The target was the antirepressor protein C-terminal domain-containing protein from Serratia, possibly a single domain of it.

Target sequence: MANKSEVPKDSADLPSLSEDCDRLRNLSDVGDSFGYGRTRFYQWCRGRGFLTLMNAPSAEMISAGYMVTTLSENGYSRVYVTEEGFNFVGDAFREDIQKRMVKL

Starting nanobody binder, numbered sequentially along the chain: QVQLVESGGGSVQPGESLRLSCQASGRISNFVAMAWYRQAPGKQRELVARIYNEGGTRYGDSAWGRFTISRDNTRNTVYLQMTSLNVEDTAVYYCNGLKIIDTDRVKTRHYWGRGTQVTVSS

Co-folded model of the target and the binder:
């Protein structure tokens, strides 16, 4: 008798979606995850071509679904990193850090 | 209160095409992403396709190369063009919207349609 509608509305129904981690992160949270502060992380992203000089996502990051923007009610653009984008950026970051390390 | 209503489902034969539509009662530009999910009998719900507000797309493994997601912000509509359908595509297809509800903590909320049935049989 206690039928759910055809569309579940809470997380108990959603966890059955094994690849559906829809987490979004702002850029500073991504930098924090890698141990970089905001200034260093943004500079690194610009050097990698992930951000433009104006700190907007590059066209490649947008088209791949790695970064998204949204507008606030005041018209300011905000940048978020998708779960796929977090993995992609993380792989690039770890690769760059490994290149800097001296192997003995 | 945003409502998502799917349409375009139905019965088709293998190899045929079908186009699903999802109409939103509010502006779909307020969502950071729109998506199609599906659930076949006895299976878990899976991502079919997702489109972000600036056009980036992601596809689930089952849809790759055969399905295309698109959106029309002026009509508040998201589409799923399905081609080369086979019996394994039989499922209820759900429209989904993802909205950011707290930009500082990056909290999100999913909005779900009621689903539309797609049946592929000989």
């Amino acid at each position: 008798m206690a039928n759910k509608s055809e569309v579940p509305k809470d997380s108990a129904d959603l966890p059955s979606l094994s690849e559906d981690c829809d987490r979004l992160r702002n850029l500073s949270d991504v930098g924090d995850s890698f141990g970089y502060g905001r200034t260093r992380f943004y500079q690194w992203c610009r050097g990698r071509g992930f951000l433009t000089l104006m700190n907007a996502p590059s066209a490649e990051m947008i088209s791949a679904g790695y970064m998204v923007t949204t507008l606030s009610e005041n018209g300011y653009s905000r940048v978020y990193v998708t779960e796929e984008g977090f993995n992609f950026v993380g792989d690039a970051f770890r690769e760059d850090i490994q290149k800097r390390m001296v192997k003995l | 209160q945003v409502q998502l209503v799917e349409s375009g489902g139905g019965s088709v034969q293998p190899g045929e095409s079908l186009r699903l539509s999802c109409q939103a009662s509010g502006r779909i530009s307020n969502f950071v992403a729109m998506a199609w999910y599906r659930q076949a009998p006895g299976k878990q719900r899976e991502l079919v396709a997702r489109i972000y507000n600036e056009g980036g797309t992601r596809y689930g493994d089952s849809a790759w190369g055969r399905f295309t997601i698109s959106r029309d912000n002026t009509r508040n509509t998201v589409y799923l063009q399905m081609t080369s359908l086979n019996v394994e595509d039989t499922a209820v297809y759900y429209c989904n919207g993802l909205k950011i509800i707290d930009t500082d903590r990056v909290k999100t909320r999913h909005y779900w349609g009621r689903g539309t049935q797609v049946t592929v049989s000989s």

All structures and outcomes were computed predictions, with no laboratory measurement behind them.

The first candidate combined the binder edits Arg50Glu and Arg58Ala in CDR2. Arg50 had formed a salt bridge with target Asp22, while Arg58 had hydrogen-bonded to the target's Ala64 backbone and packed against its Glu84. The pair appeared highly detrimental to predicted binding. No reliable pose emerged, perhaps because the binder had become less positive opposite two target acids.

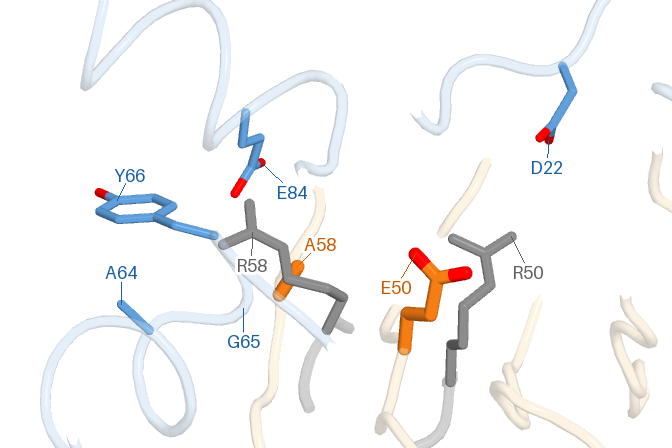
Arg50Glu and Arg58Ala are shown near target Asp22, Ala64 and Glu84, with old side chains gray, new ones orange and target residues blue. In every panel, a dashed line is a polar contact in that particular model; a bond that most other predictions lack is treated as absent in the text.

Asp104Thr replaced a CDR3 acid that only grazed target Asn26. The modelled interaction kept about the strength of the working design, still the starting sequence. The pose shifted, but threonine made the same marginal contact, suggesting that the charge contributed little at this stage.

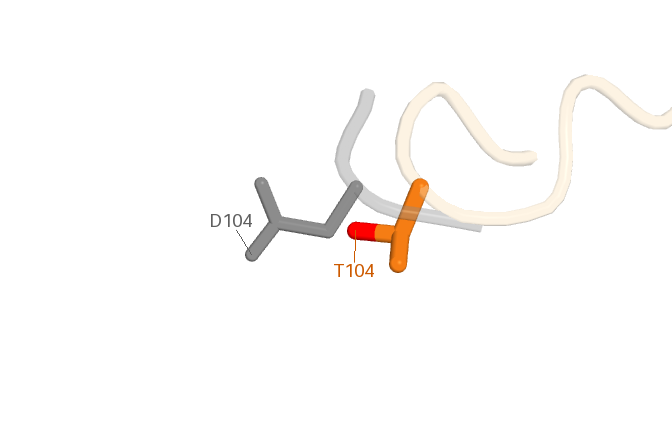
Asp104Thr is shown with no target residue close enough to draw.

Val32Pro came with Arg58Gly. Val32, in CDR1, had rested on target Leu24 and Val68, and Arg58 on target Ala64 and Glu84. This binder was predicted to be far looser than the working design. It could not be placed confidently; proline's rigidity or the missing arginine could have been responsible.

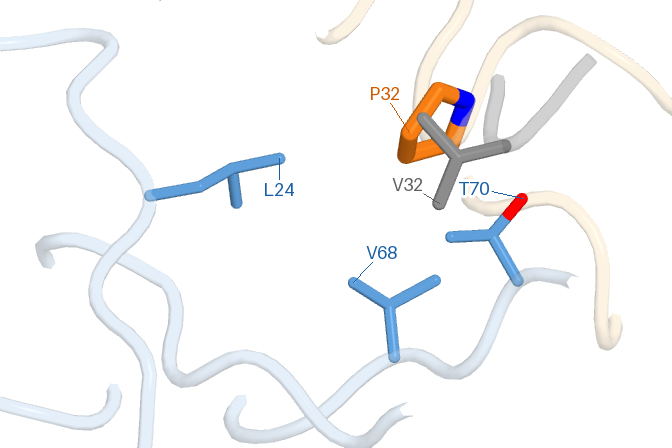
Val32Pro is shown beside target Leu24, Val68 and Thr70.

Val32Pro was next paired with Tyr52Ile. Besides valine's hydrophobic contacts, this removed a CDR2 ring lying against target Gly65, Val68 and Thr82. The edits appeared severely damaging to computed binding. The pose was unresolved, and branched isoleucine may have been a poor substitute for a flat ring.

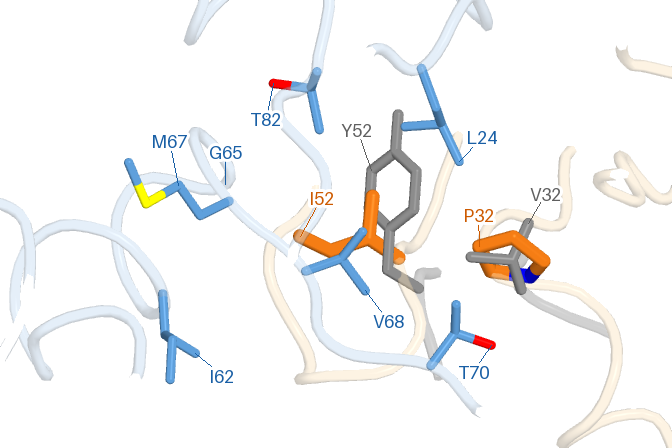
Tyr52Ile and Val32Pro are shown near target Leu24, Gly65, Val68 and Thr82.

Tyr52Ala and Gly56Ser altered the same ring and a CDR2 glycine that brushed target Ile62, Ser63 and Gly65. The predicted interaction lost much of its strength against the working design. No dependable arrangement was found, and lost packing could not be distinguished from crowding by serine.

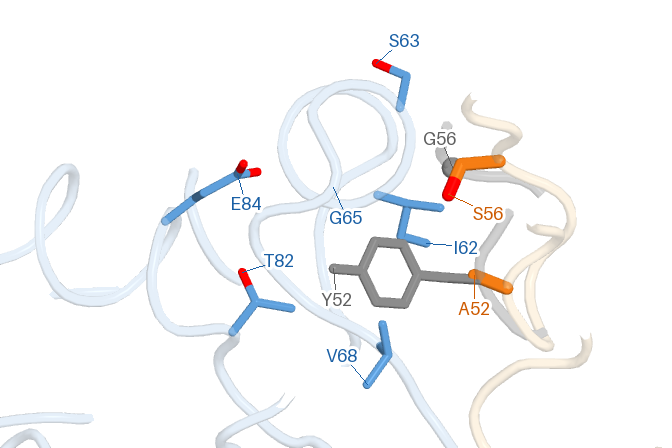
Tyr52Ala and Gly56Ser are shown with target Ile62, Ser63, Gly65 and Val68.

Tyr52Gly accompanied Leu98Val, which shortened a CDR3 residue lightly touching target Asp22 and Leu24. A much looser binder was predicted. In a shifted pose, Gly52 scarcely reached target Val68 and Val98 had no persistent contact. Binder Glu54 and Arg58 lost hydrogen bonds to the target backbone, and Ile100 left target Leu24, suggesting that the removed side chains had supported the wider interface.

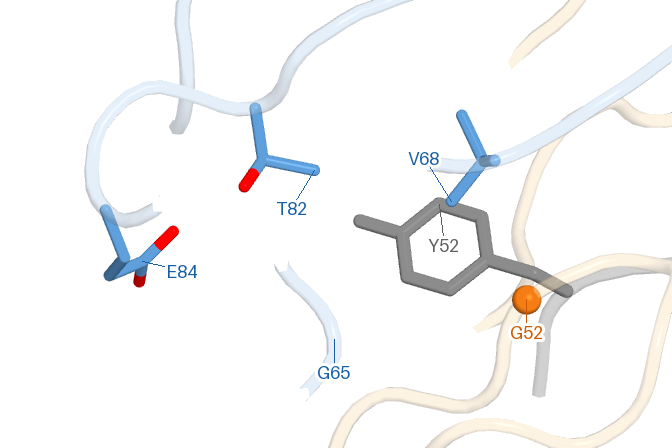
Tyr52Gly is shown near target Gly65, Val68 and Thr82.

Tyr52Leu was combined with Val106Trp, at a CDR3 position packed against target Leu24, Asn26 and Tyr80. The combination appeared strongly detrimental to modelled binding. No credible pose remained. Tryptophan may have overfilled the site, although losing the tyrosine could also have sufficed.

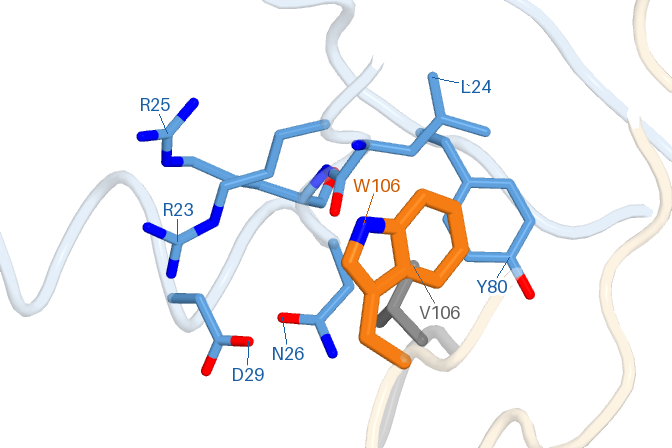
Val106Trp is laid onto the earlier design's pose near target Leu24, Asn26 and Tyr80.

Asn53Phe replaced a CDR2 residue hydrogen-bonded to the backbone of target Thr69. The computed interaction lost strength against the working design. Phenylalanine only skimmed target Val68 and Thr69, although binder Trp112 gained packing on target Leu17. The large ring probably suited this strand poorly, offering little packing in return for the bond.

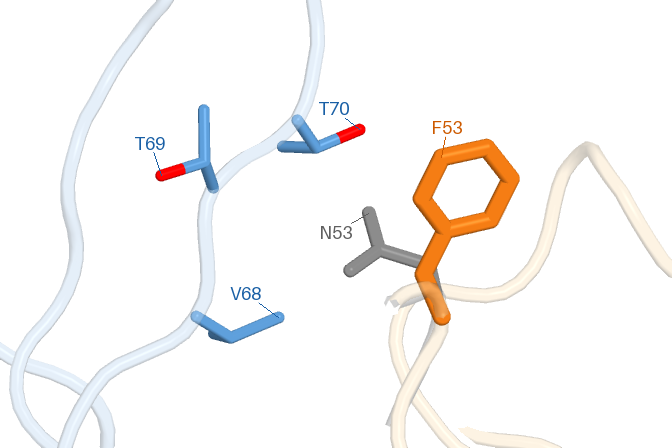
Asn53Phe is shown beside target Val68, Thr69 and Thr70.

Val32Trp and Thr103Trp enlarged the valine on target Leu24 and Val68 and a CDR3 threonine just reaching target Arg78 and Tyr80. The binder was expected to be far looser. Its placement was uncertain, and either bulky ring might have obstructed the approach.

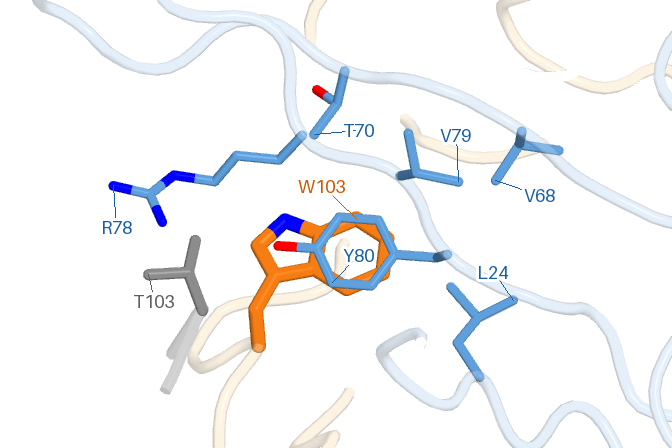
Thr103Trp is laid onto the earlier design's pose near target Arg78 and Tyr80.

Glu54Asp came with His110Ser. Glu54, in CDR2, had packed on target Ile62 and Thr69 and hydrogen-bonded to the latter's backbone and side chain. His110, in CDR3, had packed against and hydrogen-bonded to target Asp22. The pair appeared beneficial to predicted binding and entered the working design. Asp54 kept the backbone bond and packed on target Ile62 and Val68, while Ser110 hardly met target Asp22. The pose shifted: binder Val32 gained target Thr70, Leu98 settled on target Asp22, and Asn53 lost its hydrogen bond. Shorter side chains may have allowed better seating, but neither edit could be credited alone.

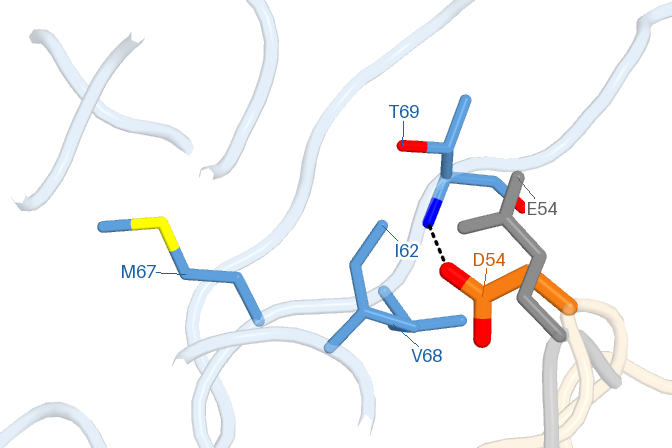
Glu54Asp is shown near target Ile62, Val68 and Thr69.

Tyr52Val was tried with Asp104Thr. The tyrosine still covered target Gly65, Val68 and Thr82, and the Asp104 backbone now hydrogen-bonded to target Asn26. The modelled interaction weakened greatly against the updated working design. No trustworthy pose resulted. Because Asp104Thr had earlier been tolerated, the missing ring was the likelier cause.

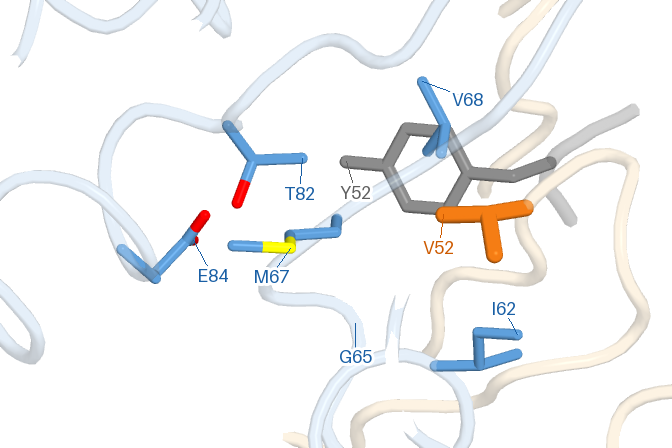
Tyr52Val is shown with target Gly65, Val68 and Thr82.

Gly56Ala added a methyl group where the binder passed lightly over target Ile62 and Ser63. The prediction was a far looser binder. The complex had no well-defined pose, suggesting that this position lacked room for a side chain or needed a backbone conformation favoring glycine.

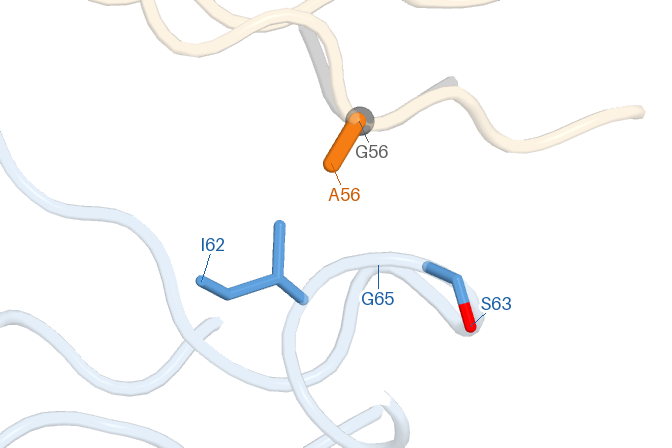
Gly56Ala is shown beside target Ile62, Ser63 and Gly65.

Thr103Glu changed a residue now packed against target Arg78. It appeared beneficial to computed binding and was carried forward. Glutamate formed a salt bridge with that arginine, packed on it and target Ser72, and hydrogen-bonded to the target's Glu73 backbone. Binder Asp104 also paired with target Arg78, and Arg50 gained packing on target Asp22. Charge complementarity with the arginine plausibly explained the gain.

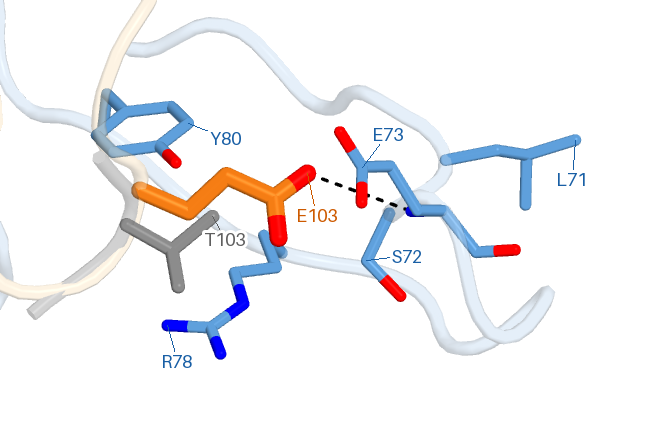
Thr103Glu is shown near target Ser72, Glu73 and Arg78.

Leu98Phe enlarged the leucine resting on target Asp22. The predicted interaction lost strength against the working design. The ring reached target Leu24 as well, but binder Asp104 lost its salt bridge, and Val32 and Val106 lost target Thr70 and Arg25, respectively. The added bulk may have disturbed the surrounding fit.

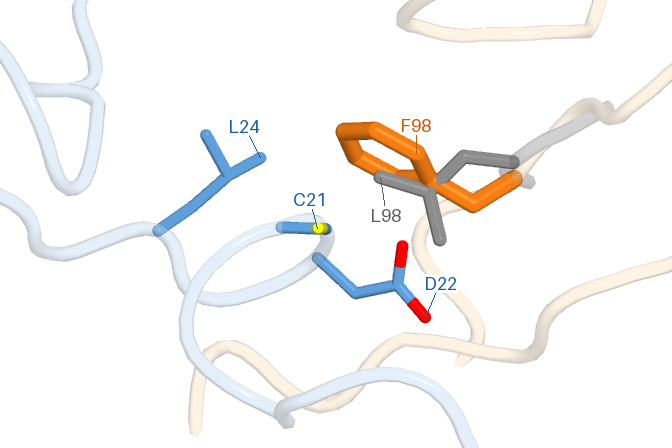
Leu98Phe is shown with target Cys21, Asp22 and Leu24.

Asp54Gln replaced the acid that contacted target Ile62, Val68 and the Thr69 backbone. The binder was predicted to be on par with the working design, which kept aspartate. Glutamine bonded to both backbone and side chain of target Thr69, and binder Asn53 regained its bond, but Val32 and Val106 again lost target Thr70 and Arg25. These changes may have offset each other, and negative charge seemed dispensable here.

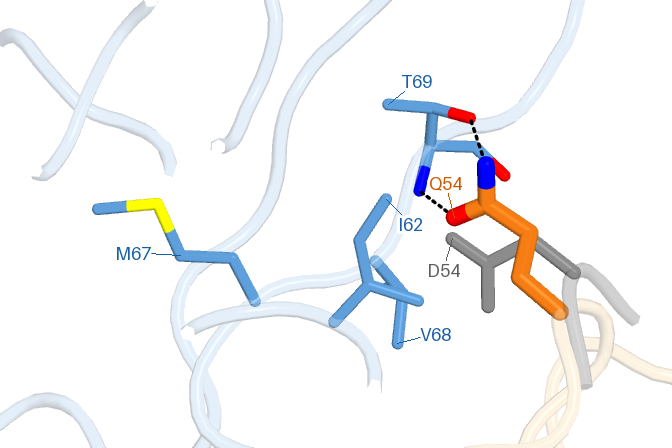
Asp54Gln is shown beside target Ile62, Val68 and Thr69.

Phe31Leu was paired with Asn53Ile. Phe31, in CDR1, had no lasting target contact, and Asn53 only brushed target Val68, Thr69 and Thr70. The edits appeared beneficial to modelled binding and joined the working design. Neither position gained contacts. As the pose shifted, binder Thr108 gained packing on target Leu24 while Val32 lost it, and Arg50 stopped packing on target Asp22. The contacts did not explain the improvement or assign it to either edit.

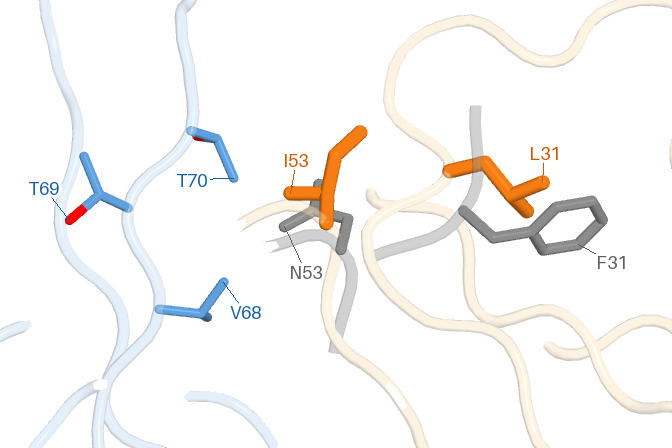
Asn53Ile and Phe31Leu are shown with target Val68, Thr69 and Thr70.

Arg50Phe and Leu98Trp replaced an arginine now salt-bridged to target Glu84 and a leucine packed on target Asp22 and Leu24. The computed interaction became far weaker than the working design's. No convincing pose survived, consistent with a lost charge pair, crowding at position 98, or both.

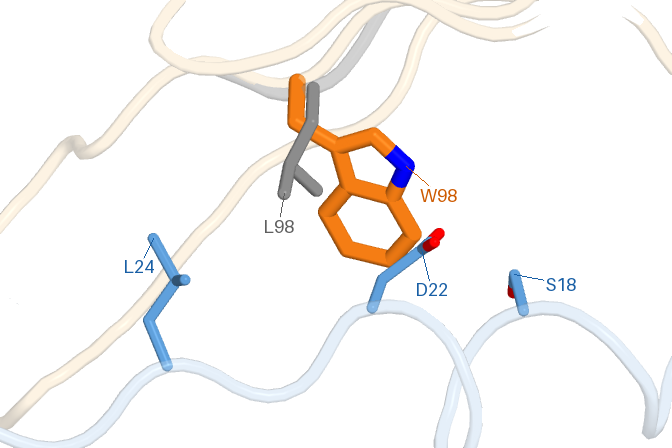
Leu98Trp is laid onto the earlier design's pose near target Ser18, Asp22 and Leu24.

Gly56Ser, on its own, altered the glycine skirting target Ile62, Ser63 and Gly65. A much looser binder was predicted. Serine packed on target Ile62, but binder Tyr52 lost target Gly65, and Val32 lost target Val68 and Thr70. As with alanine, even a small side chain seemed to unseat this region.

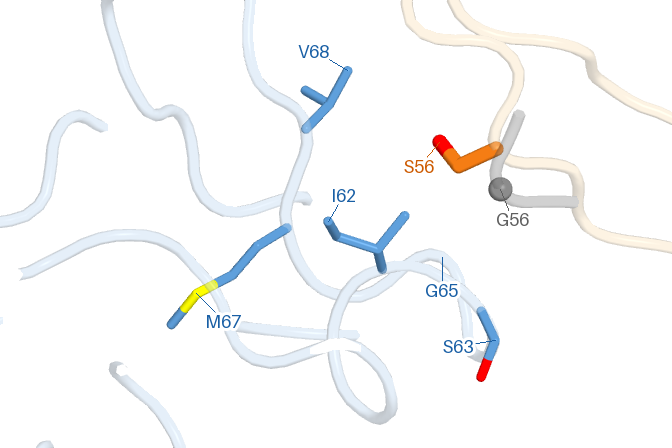
Gly56Ser is shown near target Ile62, Ser63, Gly65 and Val68.

The best design carried Phe31Leu, Asn53Ile, Glu54Asp, Thr103Glu and His110Ser, and was predicted to bind far better than the start, with a confidently modelled interface.

Final sequence: QVQLVESGGGSVQPGESLRLSCQASGRISNLVAMAWYRQAPGKQRELVARIYIDGGTRYGDSAWGRFTISRDNTRNTVYLQMTSLNVEDTAVYYCNGLKIIDEDRVKTRSYWGRGTQVTVSS

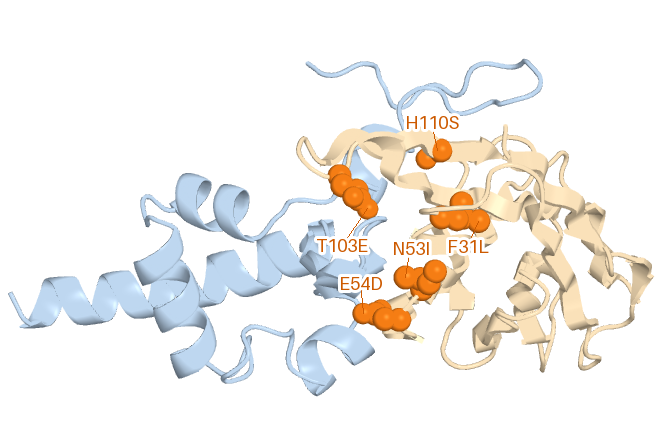
The final complex is shown with the target pale blue, the binder pale orange and side chains differing from the start as orange spheres.

The predictions favored a binder that covered the target's Ile62–Thr70 stretch with Tyr52, a compact Val32 and glycine at 56. Binder position 54 accepted aspartate or glutamine, both bonding to the target's Thr69 backbone. Arg50 and Arg58 lay against target Glu84, although neither was tested alone. In CDR3, glutamate at 103 was favored opposite target Arg78, supported by Asp104. Aliphatic Leu98, Ile100 and Val106 gathered around target Leu24, Ser110 finally hydrogen-bonded to target Asp22, and framework Tyr37 and Arg45 rested on target Leu17.

The predictions most clearly disfavored alanine or serine at binder position 56, and phenylalanine at 53 or 98. Replacing Tyr52, Val32 or either CDR2 arginine, or introducing tryptophan, always accompanied large predicted losses, but only in paired edits that left individual effects uncertain.